Scientist: The surface our binder covers is a helix and the neighbouring strand and loop of a DUF4440 domain-containing protein from Actinoplanes. The binder is a helical minibinder of 81 residues.

Target sequence: MQHEVAAAFEAYEKALISNDVEAILGFFAAGAVRYGLADQQVGLEEQRRWRLAQPPLPPGRFLRDTIISPYGDQVVVVNTRFGYPGRDVLGRQSQTWVRLPEGWRIVAAHVSEPLP

Starting binder: SVEARIEDLVRQLMEAGRIEDIAERYAKGEKLVAEVEKLSADDIEEFLRRFKAAAKKEPEYQLFYDVVINEAAQHLQQLRN

Here is the predicted structure of the unmutated complex.
């Protein structure tokens, strides 16, 4: 269970780095809600539109302090911090994954940065 | 000895982190963590100490190592709760 979501989360991060929008969307449930740093999307159509409008992520994205927490056998929460070379501030990413008939999917995602 | 078993588990999990295929990496990790979870609470604590030290030397595989660390730590907490 935790290892299934860990594998999916790593594949999701790989899709982000490659800027493969359809692959990225494949990790989200149809009605998923995502709050980005300065943006929000309700459902896959809004997310697709937003991601197609964004430039690729800067090179060298890395993760720190990843914690994968199961709550029963149907829900897993992923928390991690992400960064880029030359930036002192790490972002934070929280995702709720749910076991659906089609597999594990992100139903809620939140990205933040600590205030100065 | 228990020390030799702990050292072997650390070695195998470090090797597993280097597996290129994501599905294979996490499948191997799951099997090896199940072996760590058969250890006593004190031996899991020693495993964690050694594994964390080894993981610091190879930061490029940190996501997989974090998963191993957190799962073993969660099990240790359950044994001592």
């Amino acid at each position: 269970m935790q290892h299934e979501v860990a594998a999916a989360f790593e594949a999701y991060e790989k899709a982000l780095i490659s800027n493969d929008v359809e692959a990225i969307l494949g990790f989200f449930a149809a009605g998923a809600v995502r709050y980005g740093l300065a943006d929000q999307q309700v459902g896959l159509e809004e997310q697709r539109r937003w991601r197609l409008a964004q430039p690729p992520l800067p090179p060298g994205r890395f993760l720190r302090d990843t914690i994968i927490s199961p709550y029963g056998d149907q829900v897993v929460v992923v928390n991690t911090r992400f960064g880029y070379p030359g930036r002192d501030v790490l972002g934070r990413q929280s995702q709720t994954w749910v076991r659906l008939p089609e597999g594990w999917r992100i139903v809620a995602a939140h990205v933040s940065e600590p205030l100065p | 000895s228990v020390e030799a078993r702990i050292e072997d588990l650390v070695r195998q999990l470090m090797e597993a982190g280097r597996i290129e295929d994501i599905a294979e990496r996490y499948a191997k990790g799951e099997k090896l963590v199940a072996e760590v979870e058969k250890l006593s609470a004190d031996d899991i604590e020693e495993f964690l100490r050694r594994f964390k030290a080894a993981a610091k030397k190879e930061p490029e595989y940190q996501l997989f190592y974090d998963v191993v660390i957190n799962e073993a730590a969660q099990h240790l907490q359950q044994l001592r709760n």

Colleague: All the structures are models, and the binding effects are computed from them rather than measured. Each round makes substitutions in the incumbent, the best binder so far, and is judged against it.

Scientist: Take N70L. Binder N70, on helix 4, hydrogen-bonds to the backbone of target T66. Does the variant bind more tightly?

Colleague: No, predicted binding is far weaker. Leucine rests against target Q2 and I68, but its side chain cannot hydrogen-bond. The new packing probably fails to make up for the lost backbone bond.

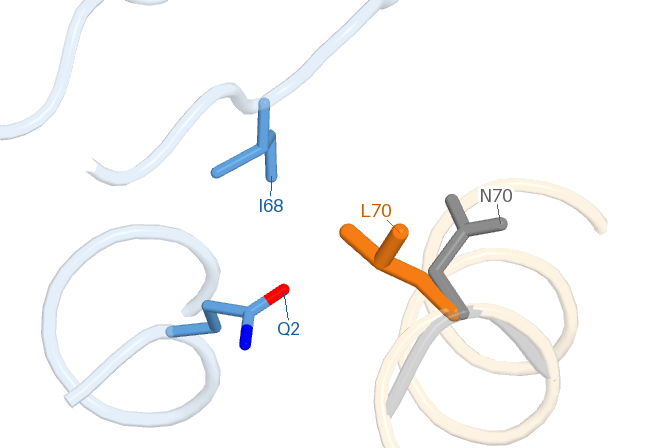
N70L near target Q2 and I68, with the old binder overlaid on the new pose, the old side chain gray, the new one orange and target residues blue. The close-ups each come from a single predicted structure, whose polar contacts are dashed; the description keeps to bonds found in a majority of the models.

Scientist: Binder E30, on helix 2, lies against target H3. What does E30Q do to complex formation?

Colleague: It is predicted to leave it about the same, so E30 stays. Glutamine has similar reach and still meets target H3, suggesting that the charge matters little here.

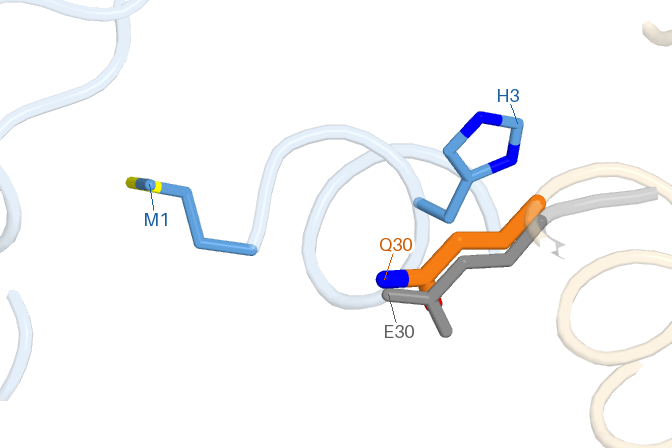
E30Q beside target M1 and H3.

Scientist: Binder Y26, on helix 2, covers target A6, A7 and E10 and hydrogen-bonds to that glutamate, while binder N70 holds the target T66 backbone. Rate Y26R/N70E: helps, hurts, or neutral?

Colleague: It hurts badly in the prediction, and no reliable pose emerges. Arginine gives up the aromatic ring, and glutamate lacks asparagine's hydrogen-bond donor. Either could be responsible.

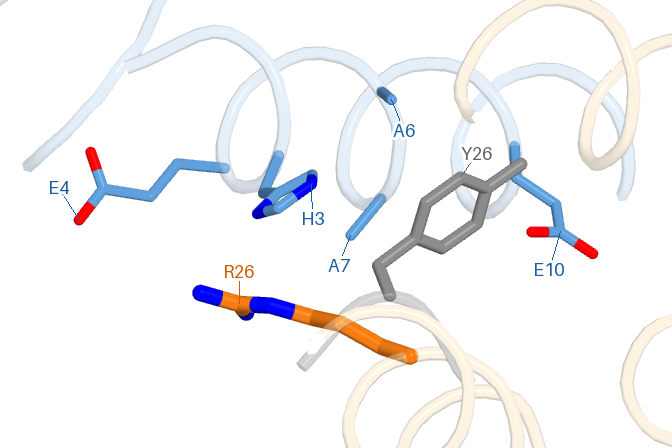
Y26R with target H3, A6, A7 and E10.

Scientist: On helix 4, binder L63 sits against target F9, E10 and T66, and binder D66 bonds to the backbone of target D65 and T66. Is L63P/D66E a downgrade?

Colleague: Yes, a large predicted downgrade. Proline keeps the same neighbours, but glutamate only grazes target T66 and I67, and binder V67 trades target A6 for H3. Proline may strain the helix, and the longer acid may fit the loop poorly.

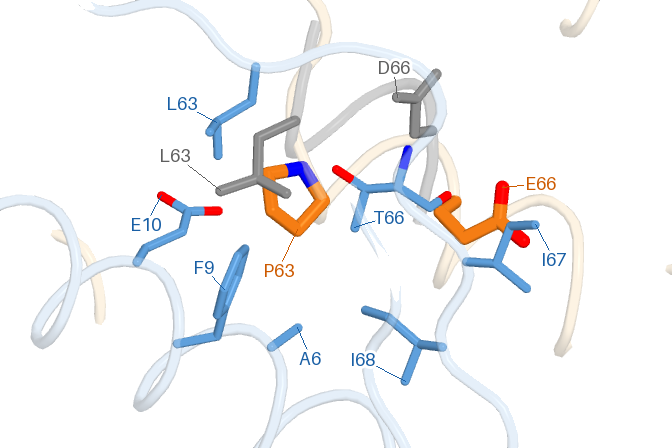
L63P/D66E among target F9, E10, T66 and I67.

Scientist: Binder I22, on helix 2, contacts target A7, E10 and A11. Is the effect of I22A on affinity positive, negative, or null?

Colleague: Roughly null as computed, so I22 stays. Alanine just brushes target A7 and E10. Binder A27 gains contact with target H3 and binder E30 bonds to it, while binder R25 nears the like-charged target K14. The binder also loses the D66 bond to target T66, the E71 bond to target H3 and V67's contact with target A6. Gains and losses may cancel.

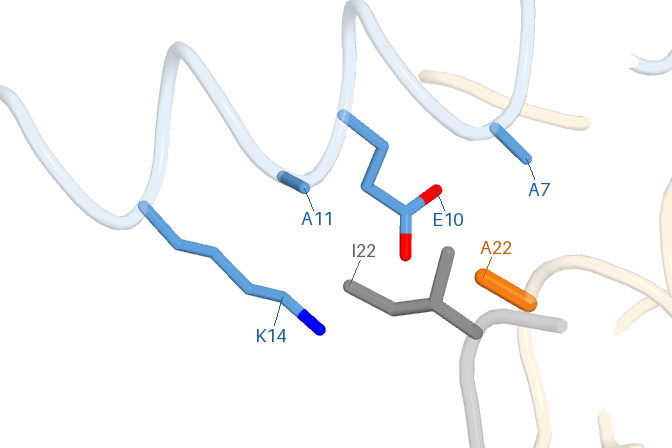
I22A facing target A7, E10, A11 and K14.

Scientist: Binder L63 meets target F9, E10 and T66, binder V67 touches target A6, and binder E71 bonds to target H3. Is binding preserved, improved, or reduced after L63K/V67Y/E71Y?

Colleague: Predicted binding is greatly reduced, with no trustworthy placement of the binder. A charge beside target F9 could be costly, as could two bulky rings on helix 4, but their effects cannot be separated.

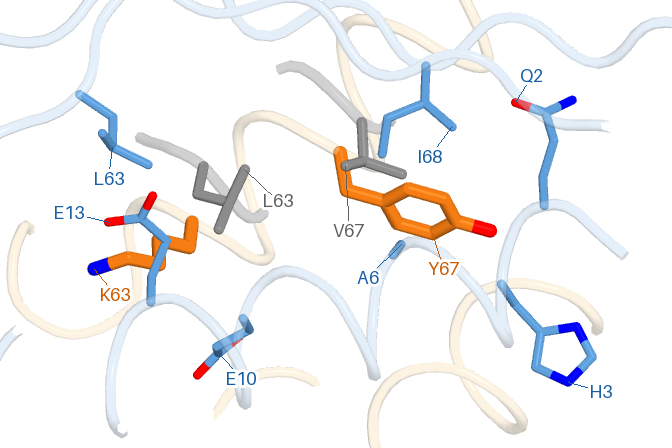
L63K/V67Y near target H3, A6, E10 and I68.

Scientist: Binder R25 forms a salt bridge with target E10, which also takes a hydrogen bond from binder Y26, and binder E30 touches target H3. Does R25V/Y26F/E30V bind more tightly?

Colleague: No, modelled binding is much weaker, and the pose is uncertain. Target E10 loses both polar partners, a plausible cause, though the valines could also destabilize helix 2.

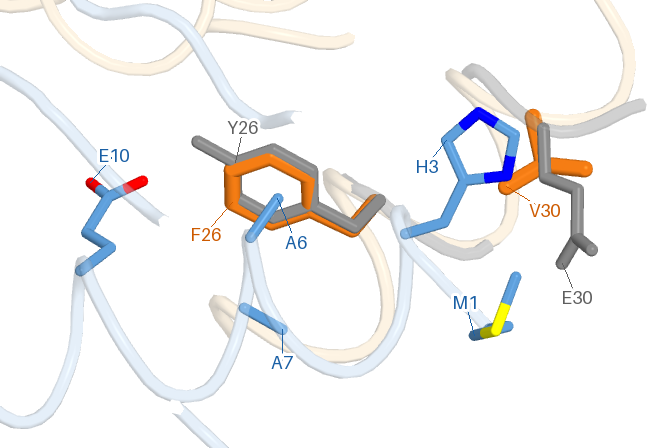
Y26F/E30V alongside target H3, A6, A7 and E10.

Scientist: Binder R25 pairs with target E10, binder V33 skims target H3, and binder L63 nestles by target F9, E10 and T66. Predict complex formation after R25E/V33W/L63A.

Colleague: It is predicted to be strongly disfavoured, without a dependable structure to explain why. An acid facing target E10 could repel it, alanine could leave a gap, and tryptophan could crowd its neighbours.

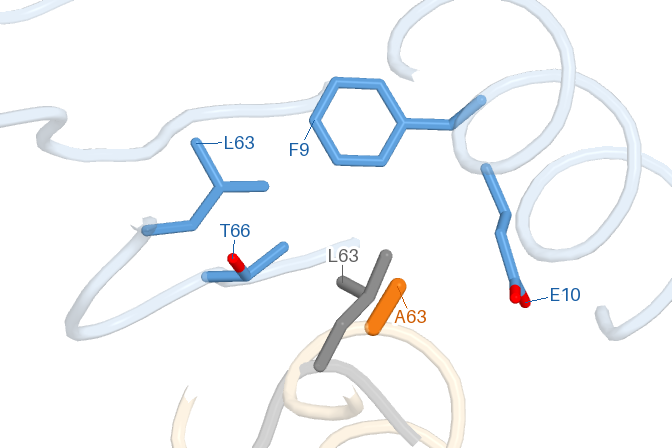
L63A with target F9, E10, L63 and T66.

Scientist: Binder Y26 spans target A6, A7 and E10, and binder E71 bonds to target H3. Does Y26S/E71Y help, hurt, or do neither?

Colleague: It is expected to hurt a great deal, and no convincing arrangement appears. Serine is probably too small to replace the ring's packing, although E71Y may share the blame.

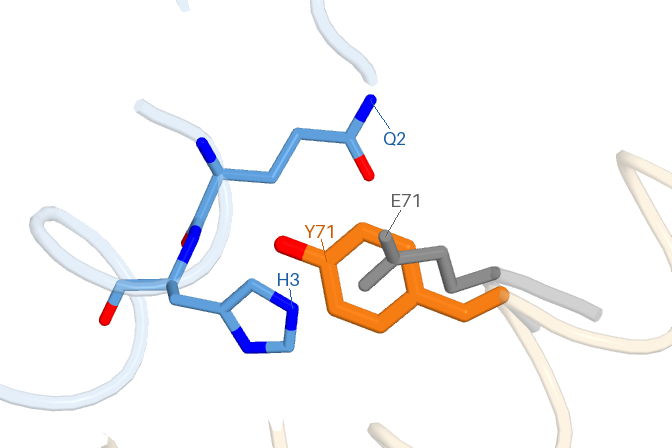
E71Y beside target Q2 and H3.

Scientist: R25K changes the binder's side of the salt bridge to target E10. Should we consider it a downgrade?

Colleague: No, it is a predicted upgrade and becomes the incumbent. Lysine keeps the salt bridge, and binder I22 gains contact with target K14. The slimmer cation may let the helices settle together better.

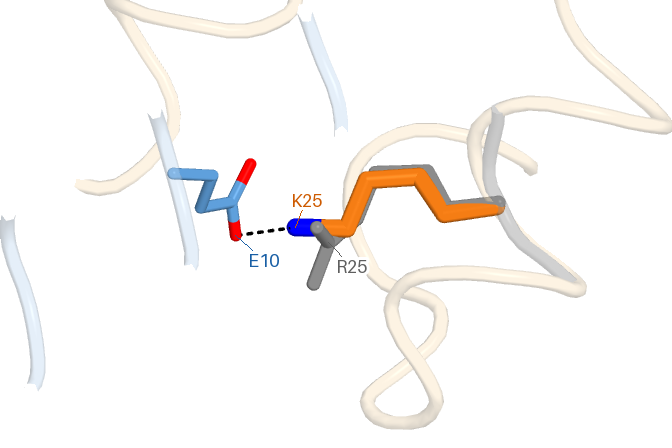
R25K opposite target E10.

Scientist: Binder D66 touches target T66 and bonds to the backbone there and at target D65. Is D66G positive, negative, or null for affinity?

Colleague: Strongly negative, by the prediction. Glycine makes no lasting contact, binder Y26 loses its packing against target E10, and binder V67 leaves target A6. Lost hydrogen bonds and a more flexible helix may both contribute.

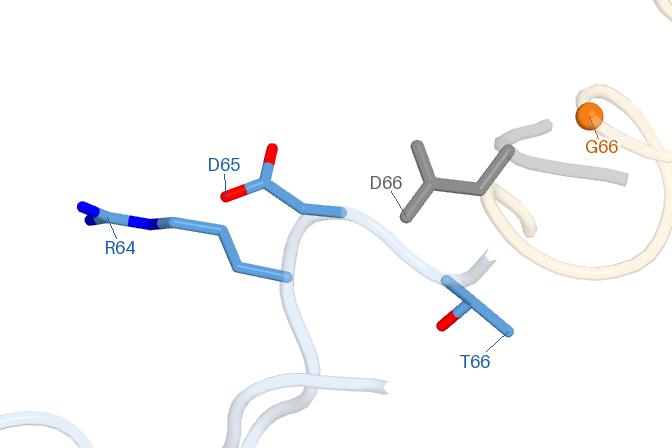
D66G near target R64, D65 and T66.

Scientist: Binder E30 leans on target H3, while binder E71 bonds to that histidine and also touches target Q2. Does E30D/E71D preserve, improve, or reduce binding?

Colleague: It reduces predicted binding. Both aspartates hydrogen-bond to target H3, and binder D30 still lies against it, but position 71 loses its packing. Shorter side chains may keep bonds at the cost of a poorer fit.

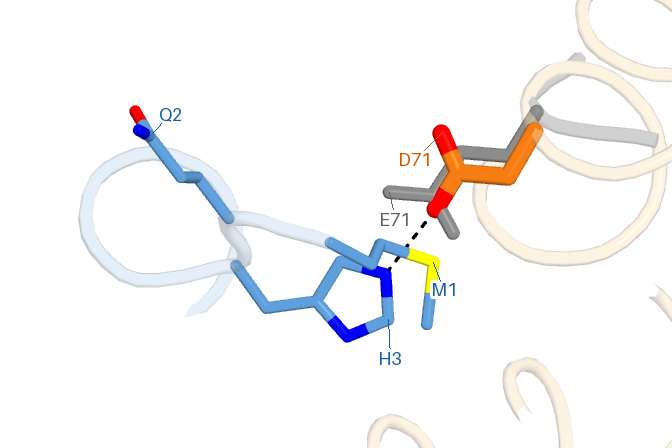
E71D with target M1, Q2 and H3.

Scientist: And E30D alone, shortening the binder glutamate that rests on target H3? Does that bind more tightly than the incumbent?

Colleague: No, computed binding is weaker. Aspartate touches target M1 and H3, so the contacts offer no clear explanation. Since glutamine is tolerated, length or helix preference may matter more than charge. This substitution could account for the previous round's decline.

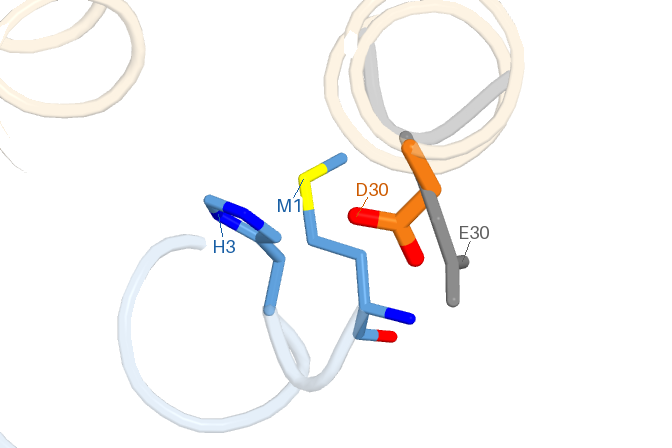
E30D next to target M1 and H3.

Scientist: Binder I22 contacts target A7, E10, A11 and K14, binder V67 meets target A6, and binder E71 engages target Q2 and H3. What does I22L/V67L/E71D do to complex formation?

Colleague: Complex formation is predicted to be favoured, and all three carry forward. The pose shifts. Binder L22 keeps target A7, E10 and A11, binder L67 reaches target M1, T66 and I68, and binder D71 bonds to the target M1 backbone. Binder Y26 also gains target M1, and binder E30 bonds to the side chain and backbone of target H3, while binder D66 loses its hold on the loop. The gain may come from the new seating as a whole, and no single substitution can be credited.

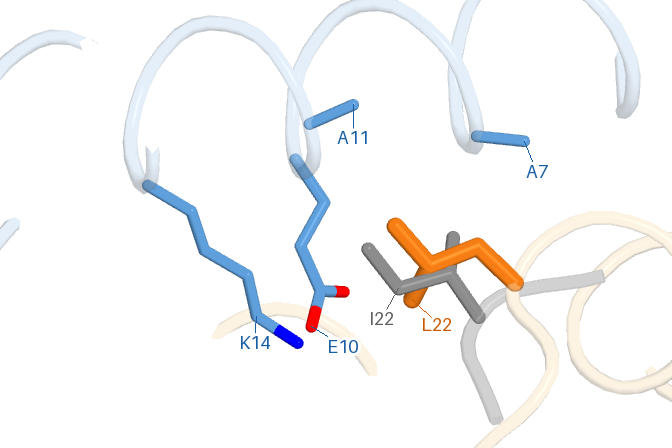
I22L facing target A7, E10, A11 and K14.

Scientist: Binder E37, on helix 2, has no stable target contact, and binder L67 touches target M1, T66 and I68. How do you rate E37K/L67V?

Colleague: It helps in the prediction, giving a new incumbent. Binder K37 makes no persistent contact either, and the restored valine keeps target T66 and I68. Binder D66 regains its backbone bond to target D65 and lies against it despite their like charges. Binder L22 leaves target A7, binder Y26 leaves target M1, and binder Q62 loses a bond to target R64. The recovered bond or the altered overall charge might help, but the contacts do not settle it.

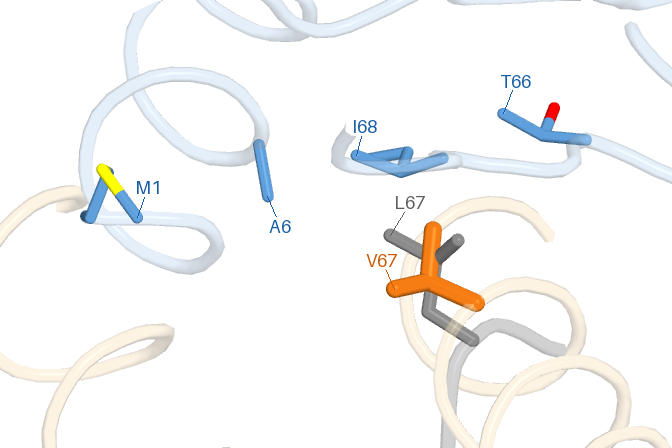
L67V among target M1, A6, T66 and I68.

Scientist: So binder D66 bonds to the backbone of target D65 while sitting close to its negative charge. Is D66L a downgrade?

Colleague: Yes, a predicted downgrade. Leucine contacts the target's L63 instead. The backbone bond seems worth more than the added hydrophobic contact and relief from repulsion.

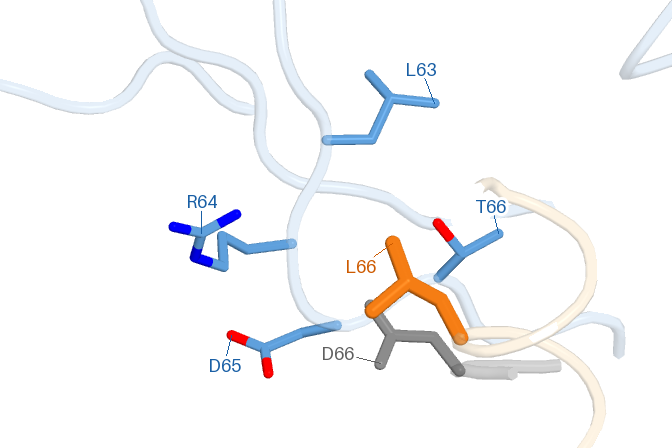
D66L near target L63, R64, D65 and T66.

Scientist: Binder L63 fits against target F9, E10, L63 and T66, and binder N70 bonds to the target T66 backbone and touches target I67. Which way does L63K/N70S move affinity?

Colleague: The computed effect is strongly negative. Serine keeps both of asparagine's contacts, but lysine loses target F9 and T66, and binder D66 stops lying against target D65. That suggests a charge is poorly suited to this largely hydrophobic patch, though serine may contribute too.

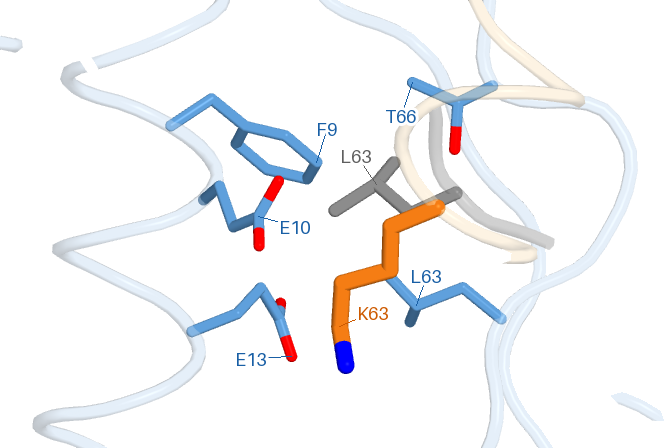
L63K with target F9, E10, L63 and T66.

Scientist: Binder D66 holds the target D65 backbone, binder V67 rests on target T66 and I68, and binder D71 now lacks a consistent partner. Is binding preserved, improved, or reduced with D66H/V67N/D71I?

Colleague: Modelled binding is sharply reduced, and the pose is different. Binder H66 has no lasting contact, binder N67 bonds to target Q2 and the target I68 backbone while touching target I67, and binder I71 meets target P70. These contacts apparently cannot replace the earlier loop bond and nonpolar packing.

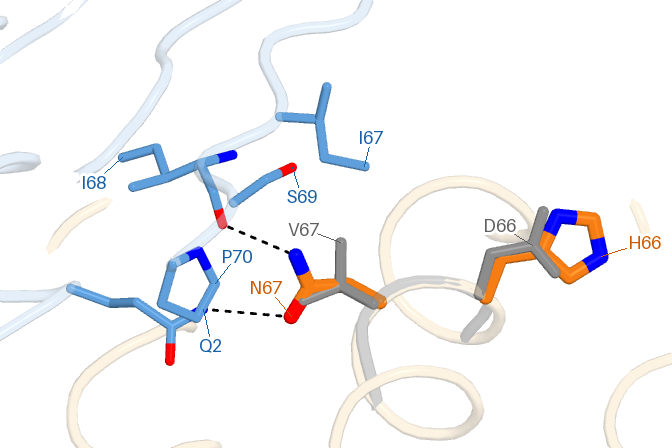
D66H/V67N near target Q2, I67, I68 and P70, with the old binder overlaid on the new pose.

Scientist: Which design comes out best overall?

Colleague: The incumbent from the E37K/L67V round. It differs from the start by I22L/R25K/E37K/E71D, with position 67 back at valine. It is predicted to bind far better than the start, and its interface is modelled with confidence.

Final binder: SVEARIEDLVRQLMEAGRIEDLAEKYAKGEKLVAEVKKLSADDIEEFLRRFKAAAKKEPEYQLFYDVVINDAAQHLQQLRN

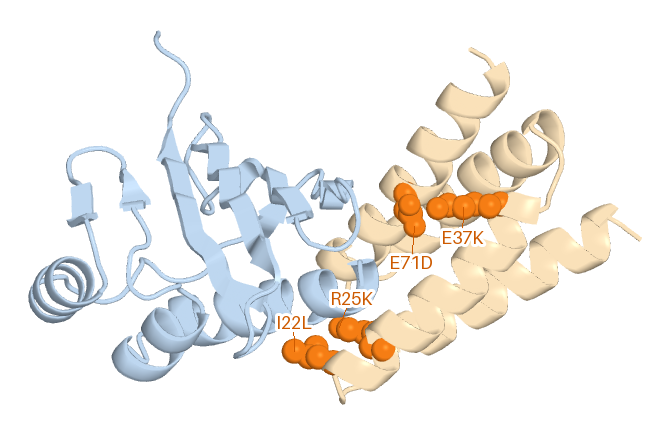
The whole final complex, with the target pale blue, the binder pale orange and the side chains of I22L/R25K/E37K/E71D as orange spheres.

Scientist: What does this target want from a binder?

Colleague: On binder helix 2, the predictions favour two partners for target E10: a cation at 25, with lysine ahead of arginine, and a tyrosine at 26 whose ring also covers target A6 and A7. Binder position 30 suits a side chain of glutamate's length against target H3, while position 22 appears tolerant of different nonpolar sizes.

On binder helix 4, they favour leucine at 63 against target F9, a modest nonpolar side chain at 67 by target T66 and I68, and short polar residues, D66 and N70, that bond to the backbone of the target loop. The case for binder Y26 and L63 rests on contacts and combined substitutions, and the separate value of binder K37 and D71 is unresolved.

The predictions argue against binder leucine at 66 or 70, glycine at 66 and aspartate at 30, each unfavourable on its own. With less certainty, they also discourage removing the partners of target E10 or putting a charge, a proline or a very small side chain at binder position 63.